Mutating a nanobody against a bacterial polyhydroxyalkanoic acid system protein

The target was a bacterial polyhydroxyalkanoic acid system protein, or possibly one domain of it.

Target sequence: MAIDVIKTHGKTLEEAQKVADDLARDLADKFAVNYGWDGDTIVFERMGVHGEIDVNSEVVHVRAQLGFLLSYLEPAVEREVNRYLDEHFA

Starting nanobody, numbered sequentially and not by an antibody scheme: QLQLVESGGGLVQAGGSMRLSCAASGFTFILVMGWHRQAPGKQRELVAKIADDIINYDDSVKGRFTISRDNTKNTVYLQMNSLKVEDTAVYYCAARIIIGGRAPRYWGQGTQVTVSS

Structure prediction before any mutation:
Amino acid sequence: MAIDVIKTHGKTLEEAQKVADDLARDLADKFAVNYGWDGDTIVFERMGVHGEIDVNSEVVHVRAQLGFLLSYLEPAVEREVNRYLDEHFA
Amino acid sequence: QLQLVESGGGLVQAGGSMRLSCAASGFTFILVMGWHRQAPGKQRELVAKIADDIINYDDSVKGRFTISRDNTKNTVYLQMNSLKVEDTAVYYCAARIIIGGRAPRYWGQGTQVTVSS
Repeated sequence: MAIDVIKTHGKTLEEAQKVADDLARDLADKFAVNYGWDGDTIVFERMGVHGEIDVNSEVVHVRAQLGFLLSYLEPAVEREVNRYLDEHFA
Repeated sequence: QLQLVESGGGLVQAGGSMRLSCAASGFTFILVMGWHRQAPGKQRELVAKIADDIINYDDSVKGRFTISRDNTKNTVYLQMNSLKVEDTAVYYCAARIIIGGRAPRYWGQGTQVTVSS
């Protein structure tokens, strides 16, 4: 996985899922991707992008891969993910 | 409704090859397709998945299995070479779509692959 970030949190599952959904929406808007929920996992999919956010009552785990043509965005995506997780899950 | 139809399973000698196919119908925008397998007494595990040019393989099949997709037909293939007895399992086609804020995963009925020594 090109991006693989885990953050512990002290939120309830519902609170963590709300924060994760806000993150997903921000990423979707910034990077022109779609997302949807499968149980406690957010999945991002578009041409050249696959991403997942797994949420449970203790951690949030963000994993993403970018295809060759989009790989130049990995540092920016990782930076945004880390910034958002630090800001909202700390 | 999304439907997945697998074909190509059966009995094969160790060291042999087999190709699985899975055709998806009933939906026009399928982003991720792939294969999972379930051996007796084990959990279903990912074998390979493909989303555009992003391909992932389980470590146990790298270099032996190749996933590919017909970009025009929502059909995914799994070429299995150098088969081993431990590859014996029911192989399930899987697809994921995003609809209505959900990302459900759909499964085929599965096809048995049996590798004999």

All structures and outcomes below were predicted by a computational model, and none was measured.

The first step mutated the binder's isoleucine 54 to glutamate in CDR2 and alanine 103 to leucine in CDR3. Ile54 lay against target residues Gly48 to His50 and Gln65 to Gly67, while Ala103 touched target Gly36 and Val43 and shared a backbone hydrogen bond with Trp37. The variant was a far poorer predicted binder than its parent, the starting design. It had no reliable pose. Burying a charge or crowding a small site could each have been responsible.

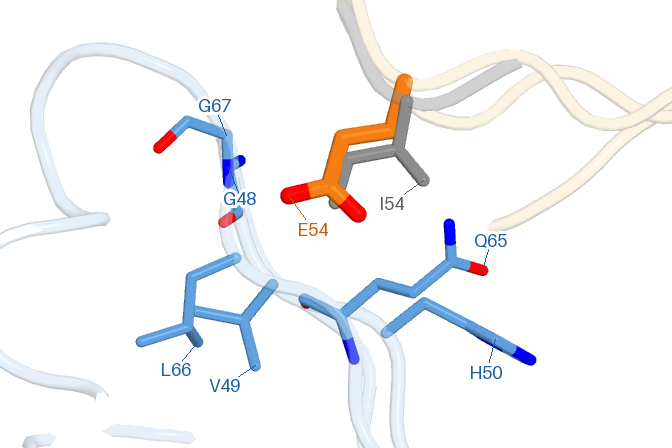
Isoleucine 54 to glutamate, overlaid on the parent's pose, with the old side chain gray, the new one orange, and target residues including His50 and Gln65 blue. In every panel, a dashed line is a polar contact in that particular model; only those that persist from model to model count as bonds in the text.

The next step changed isoleucine 98 to arginine and arginine 102 to histidine, both in CDR3. Ile98 rested on target Asn34, Tyr35 and Glu45, whereas Arg102 only grazed target Gly36 and Trp37. This gave a much poorer predicted binder, which could not be placed with confidence. Ile98 had more packing to lose, making its replacement the likelier cause.

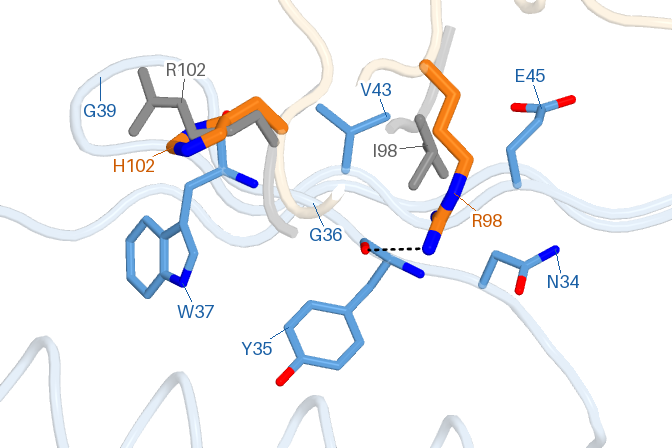
Isoleucine 98 to arginine and arginine 102 to histidine, near target Tyr35, Trp37 and Glu45.

Aspartate 52 to glycine was then tried alone. In CDR2, Asp52 contacted target Met47 and hydrogen bonded to the backbone of Gly48. Predicted binding was about the same, so the parent stayed. Gly52 hardly reached Met47, and binder Lys49 lost its salt bridge to target Glu52. Some benefit from removing the charge may have offset these losses.

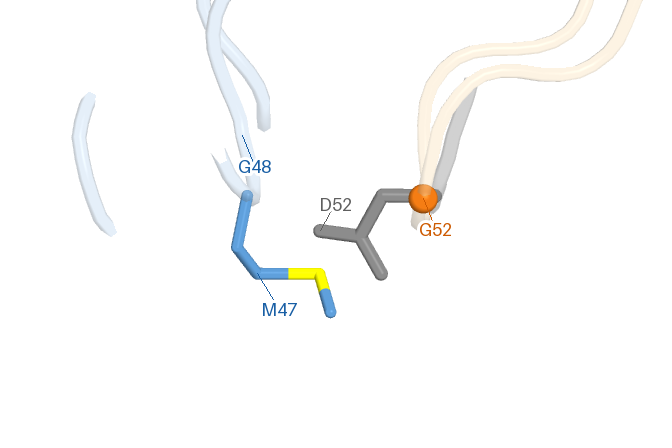
Aspartate 52 to glycine, beside target Met47 and Gly48.

In CDR3, arginine 96 to phenylalanine came together with glycine 101 to valine. Arg96 formed a salt bridge with target Asp38 and touched Val43, and Gly101 bonded backbone to backbone with target Trp37. The result was a far poorer predicted binder. With no dependable pose, the lost charge pair and the branched side chain at 101 both remained plausible causes.

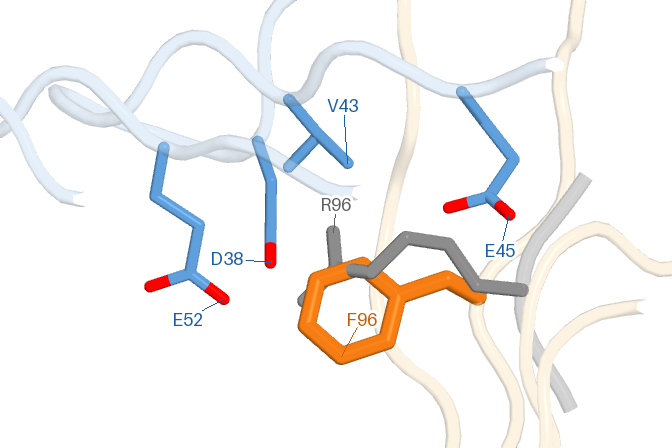
Arginine 96 to phenylalanine, with target Asp38, Val43, Glu45 and Glu52.

The following step made leucine 31 to serine in CDR1 and arginine 102 to lysine. Leu31 leaned on target Glu45, and Arg102 lightly brushed target Gly36 and Trp37. This variant was a better predicted binder and became the parent. Both new residues kept the old contacts, which left the gain unexplained, although a small polar serine might suit a charged neighbor better than leucine.

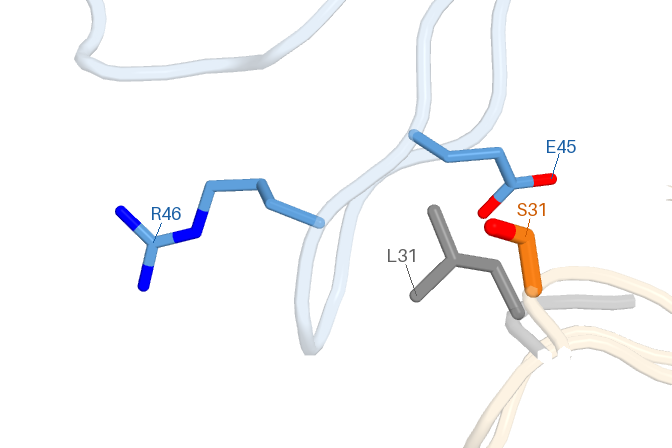
Leucine 31 to serine, next to target Glu45 and Arg46.

Next came asparagine 56 to glutamine in CDR2, with arginine 96 to tyrosine. Asn56 hydrogen bonded to target Gln65, and Arg96 paired with target Asp38 beside Val43. Together the mutations made a poorer predicted binder. Gln56 kept the hydrogen bond and added packing, but Tyr96 scarcely met Asp38 or Val43. Losing Arg96 probably mattered most, even though binder Arg105 took up a salt bridge to Asp38 and binder Lys49 gained contact with target His50.

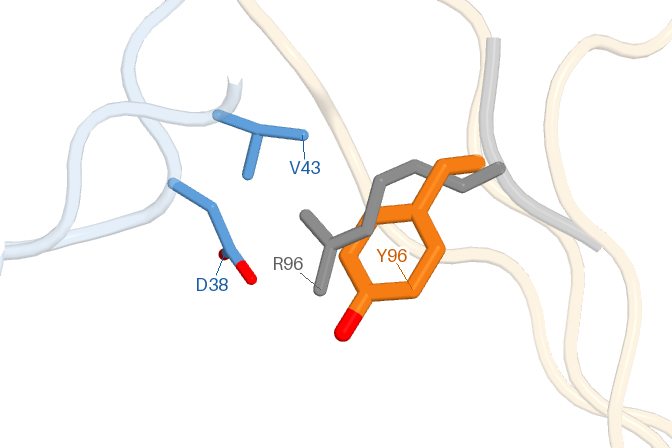
Arginine 96 to tyrosine, facing target Asp38 and Val43.

Glycine 101 to tryptophan put a large ring on a residue that met target Trp37 through its backbone. The variant was a poorer predicted binder than the parent. Trp101 kept that bond and reached target Tyr35, but binder Val32 lost contact with target Glu45, as did binder Ile54 with target Gly48. Accommodating a side chain here may have disturbed the fit elsewhere.

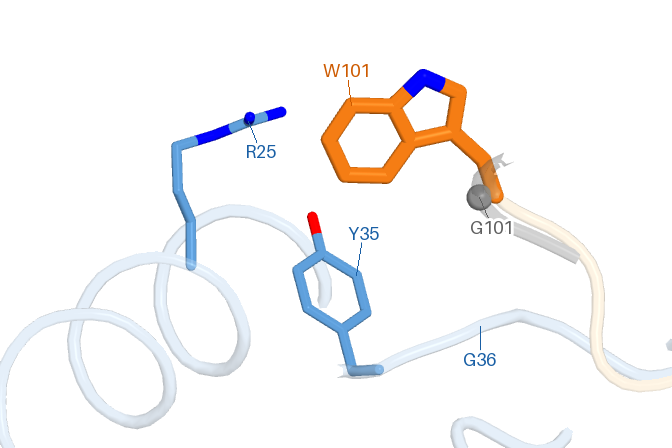
Glycine 101 to tryptophan, with target Arg25, Tyr35 and Gly36.

Glycine 101 to isoleucine placed a branched side chain on the same partner of target Trp37. A poorer predicted binder resulted. The backbone bond survived, so the contacts offered no explanation. Glycine can adopt backbone angles that strain other residues, and a need for that freedom would fit the tryptophan, isoleucine and valine variants alike.

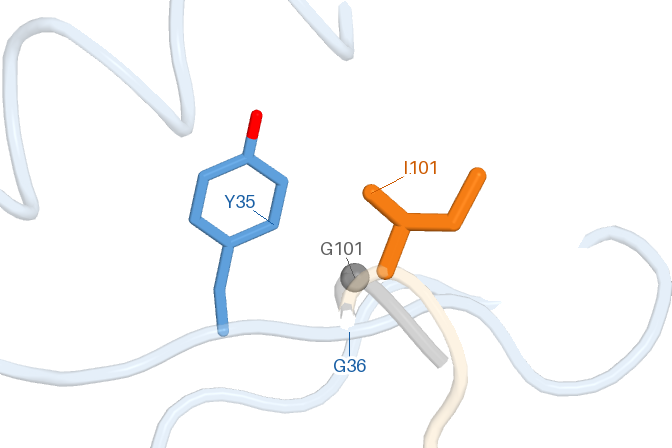
Glycine 101 to isoleucine, beside target Tyr35 and Gly36.

Another step paired aspartate 53 to phenylalanine in CDR2 with isoleucine 98 to tryptophan. Asp53 touched target Gly67 and hydrogen bonded to the backbone of Phe68. In this parent, Ile98 covered target Asn34, Tyr35, Val43 and Glue45. The pair produced a much poorer predicted binder, with no trustworthy pose. Phenylalanine's side chain could not supply the hydrogen bond, and tryptophan may have been too bulky.

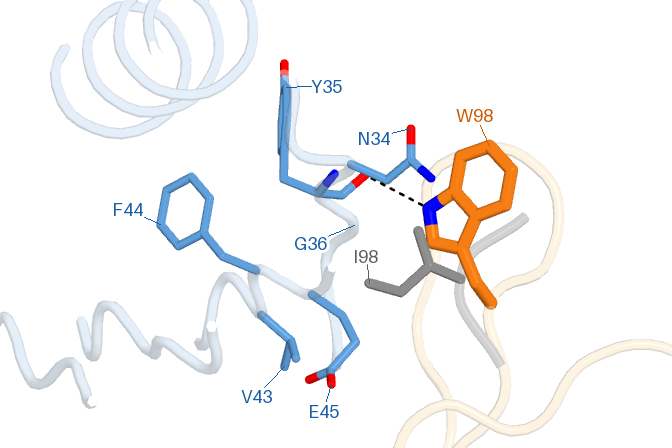
Isoleucine 98 to tryptophan, among target Asn34, Tyr35, Val43 and Glu45.

Aspartate 53 to valine was then combined with isoleucine 98 to tryptophan, altering the same contacts around target Gly67 and Tyr35. This too was a far poorer predicted binder that could not be reliably positioned. The shared tryptophan was a natural suspect, but both variants also removed Asp53, so neither isolated the cause.

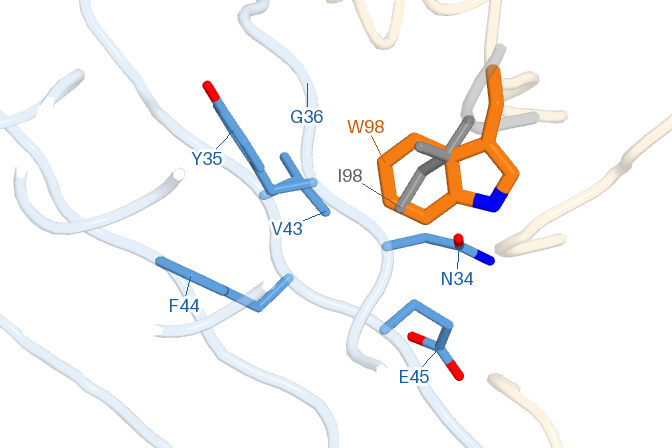
Isoleucine 98 to tryptophan, with target Asn34 to Gly36 and Val43 to Glu45.

In CDR1, isoleucine 30 to serine accompanied valine 32 to glutamate. Ile30 had no consistent target contact, and Val32 sat against target Glu45. The outcome was a better predicted binder, and both mutations were carried forward. Ser30 skimmed target Glu45, Arg46 and Met47. Glu32 hydrogen bonded through its backbone to Glu45, and both packed against and hydrogen bonded to target His50. Meanwhile binder Lys49 lost its bond to His50, and binder Ser31 loosened from Glu45. The new bonds plausibly outweighed repulsion from target Glu45 and Glu52, though Ser30 may also have contributed.

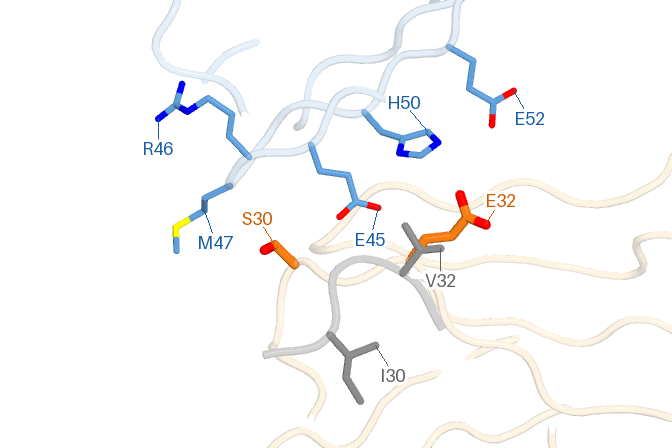
Valine 32 to glutamate and isoleucine 30 to serine, near target Glu45, Met47, His50 and Glu52.

Aspartate 52 to glycine returned, now with isoleucine 98 to valine. Asp52 engaged target Met47 and Gly48, and Ile98 met target Asn34, Tyr35 and Glu45. Against the new parent, this was a poorer predicted binder. Gly52 made no lasting contact, while Val98 kept the same partners. Glycine's earlier neutrality pointed toward looser packing by the shorter valine, but that comparison came from a different parent.

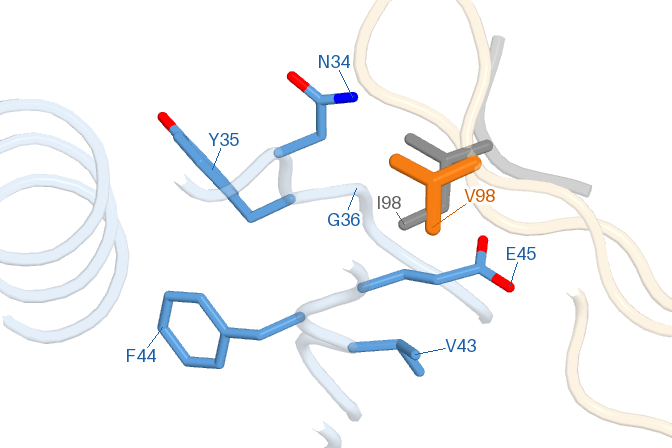
Isoleucine 98 to valine, with target Asn34, Tyr35 and Glu45.

The next step combined serine 31 to aspartate with alanine 103 to valine. Ser31 only just reached target Glu45, and Ala103 fitted against target Gly36, Trp37 and Val43. The variant proved a far poorer predicted binder. Asp31 made no stable contact, while Val103 kept alanine's contacts and added target Asp38. Binder Arg96 replaced Lys49 in the salt bridge to target Glu52, binder Ile98 gained target Val43, and binder Glu32 lost its hydrogen bonds. Extra bulk at 103, or another acid near Glu45, may have shifted the interface.

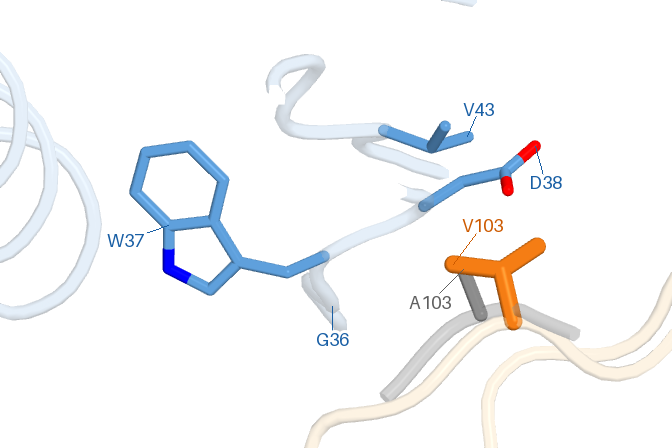
Alanine 103 to valine, against target Gly36, Trp37, Asp38 and Val43.

Isoleucine 54 to tryptophan was tried with alanine 103 to leucine. Ile54 nestled among target Val49, His50 and Gln65 to Gly67, and Ala103 still adjoined target Gly36, Trp37 and Val43. A much poorer predicted binder emerged, without a convincing pose. Either enlargement could have overfilled its site, and Leu103 had also been present in the first step.

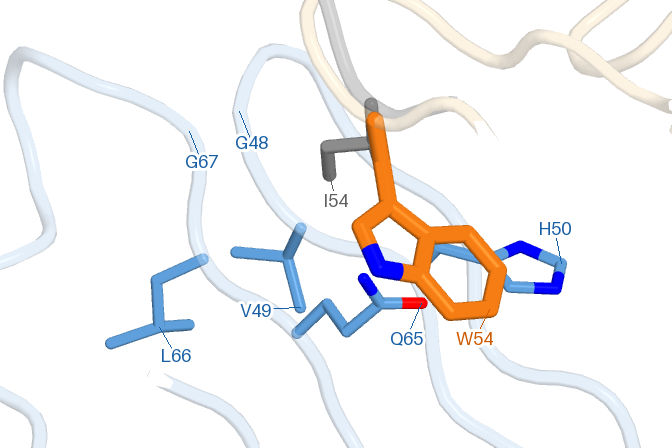
Isoleucine 54 to tryptophan, overlaid on the parent's pose near target Val49, His50 and Gln65.

Lysine 49 to threonine in CDR2 was joined by isoleucine 98 to lysine. Lys49 formed a salt bridge with target Glu52, and Ile98 lay on target Asn34, Tyr35 and Glu45. This was a far poorer predicted binder, and its placement was uncertain. Like arginine earlier, lysine may have suited position 98 poorly despite the nearby acid, although removing Lys49 could also account for the loss.

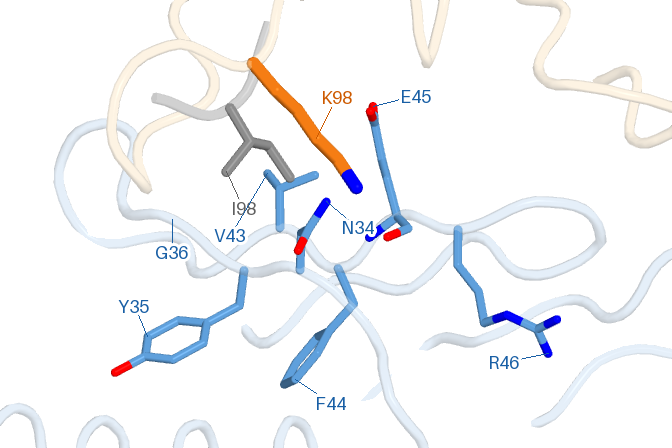
Isoleucine 98 to lysine, overlaid on the parent's pose near target Asn34, Tyr35 and Glu45.

Aspartate 52 to serine changed the residue that touched target Met47 and bonded to the backbone of Gly48. The variant was a better predicted binder and was kept. Ser52 preserved both interactions. The likely lesson was that this site rewarded the contacts but not the charge: glycine had removed both, whereas serine removed only the charge.

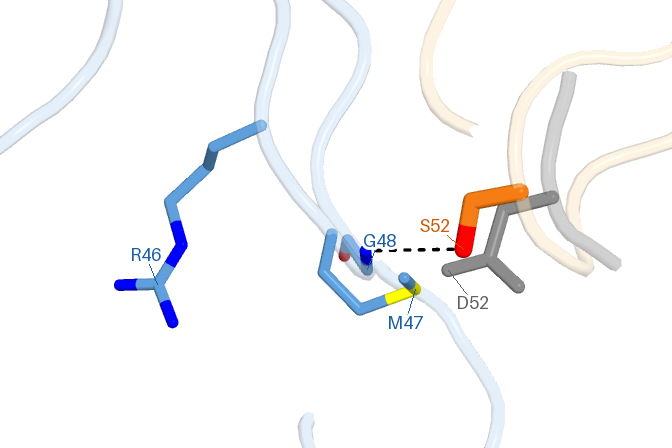
Aspartate 52 to serine, beside target Arg46, Met47 and Gly48.

That variant was the best overall, carrying Ser30, Ser31, Glu32, Ser52 and Lys102. It was a far better predicted binder than the starting design, with moderate confidence in its modelled interface.

Final sequence: QLQLVESGGGLVQAGGSMRLSCAASGFTFSSEMGWHRQAPGKQRELVAKIASDIINYDDSVKGRFTISRDNTKNTVYLQMNSLKVEDTAVYYCAARIIIGGKAPRYWGQGTQVTVSS

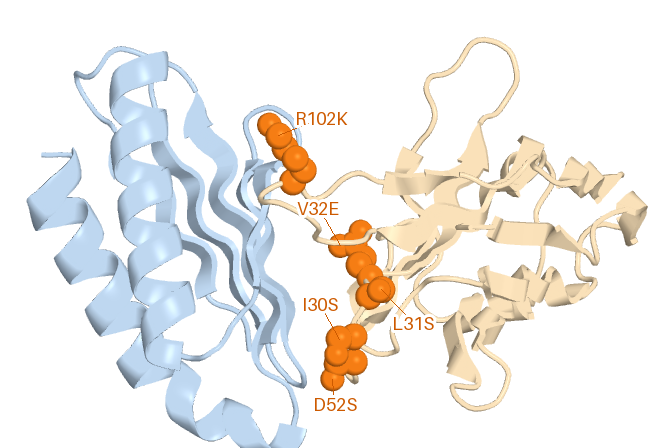
The final complex, with the target pale blue, the binder pale orange, and side chains that differ from the start as orange spheres.

Overall, the predictions favored a binder whose CDR3 kept small residues, Gly101 and Ala103, along the backbone of target Trp37. They favored medium-sized hydrophobic side chains at the main packing sites, with binder Ile98 by target Tyr35 and binder Ile54 between target His50 and Gly67. The best design also retained salt bridges from binder Arg96 and Lys49 to target Asp38 and Glu52, and hydrogen bonds from binder Asp53 and Asn56 to target Phe68 and Gln65. Most of these positions were changed only in pairs, so their individual weights stayed uncertain.

Predicted gains came with polar residues in the binder: serines at 30 and 31, a glutamate at 32 reaching target His50, and an uncharged hydrogen-bonding serine at 52. The predictions disfavored replacing Gly101, and went against variants that enlarged Ala103, removed Arg96, or put charges or large rings at 54 or 98.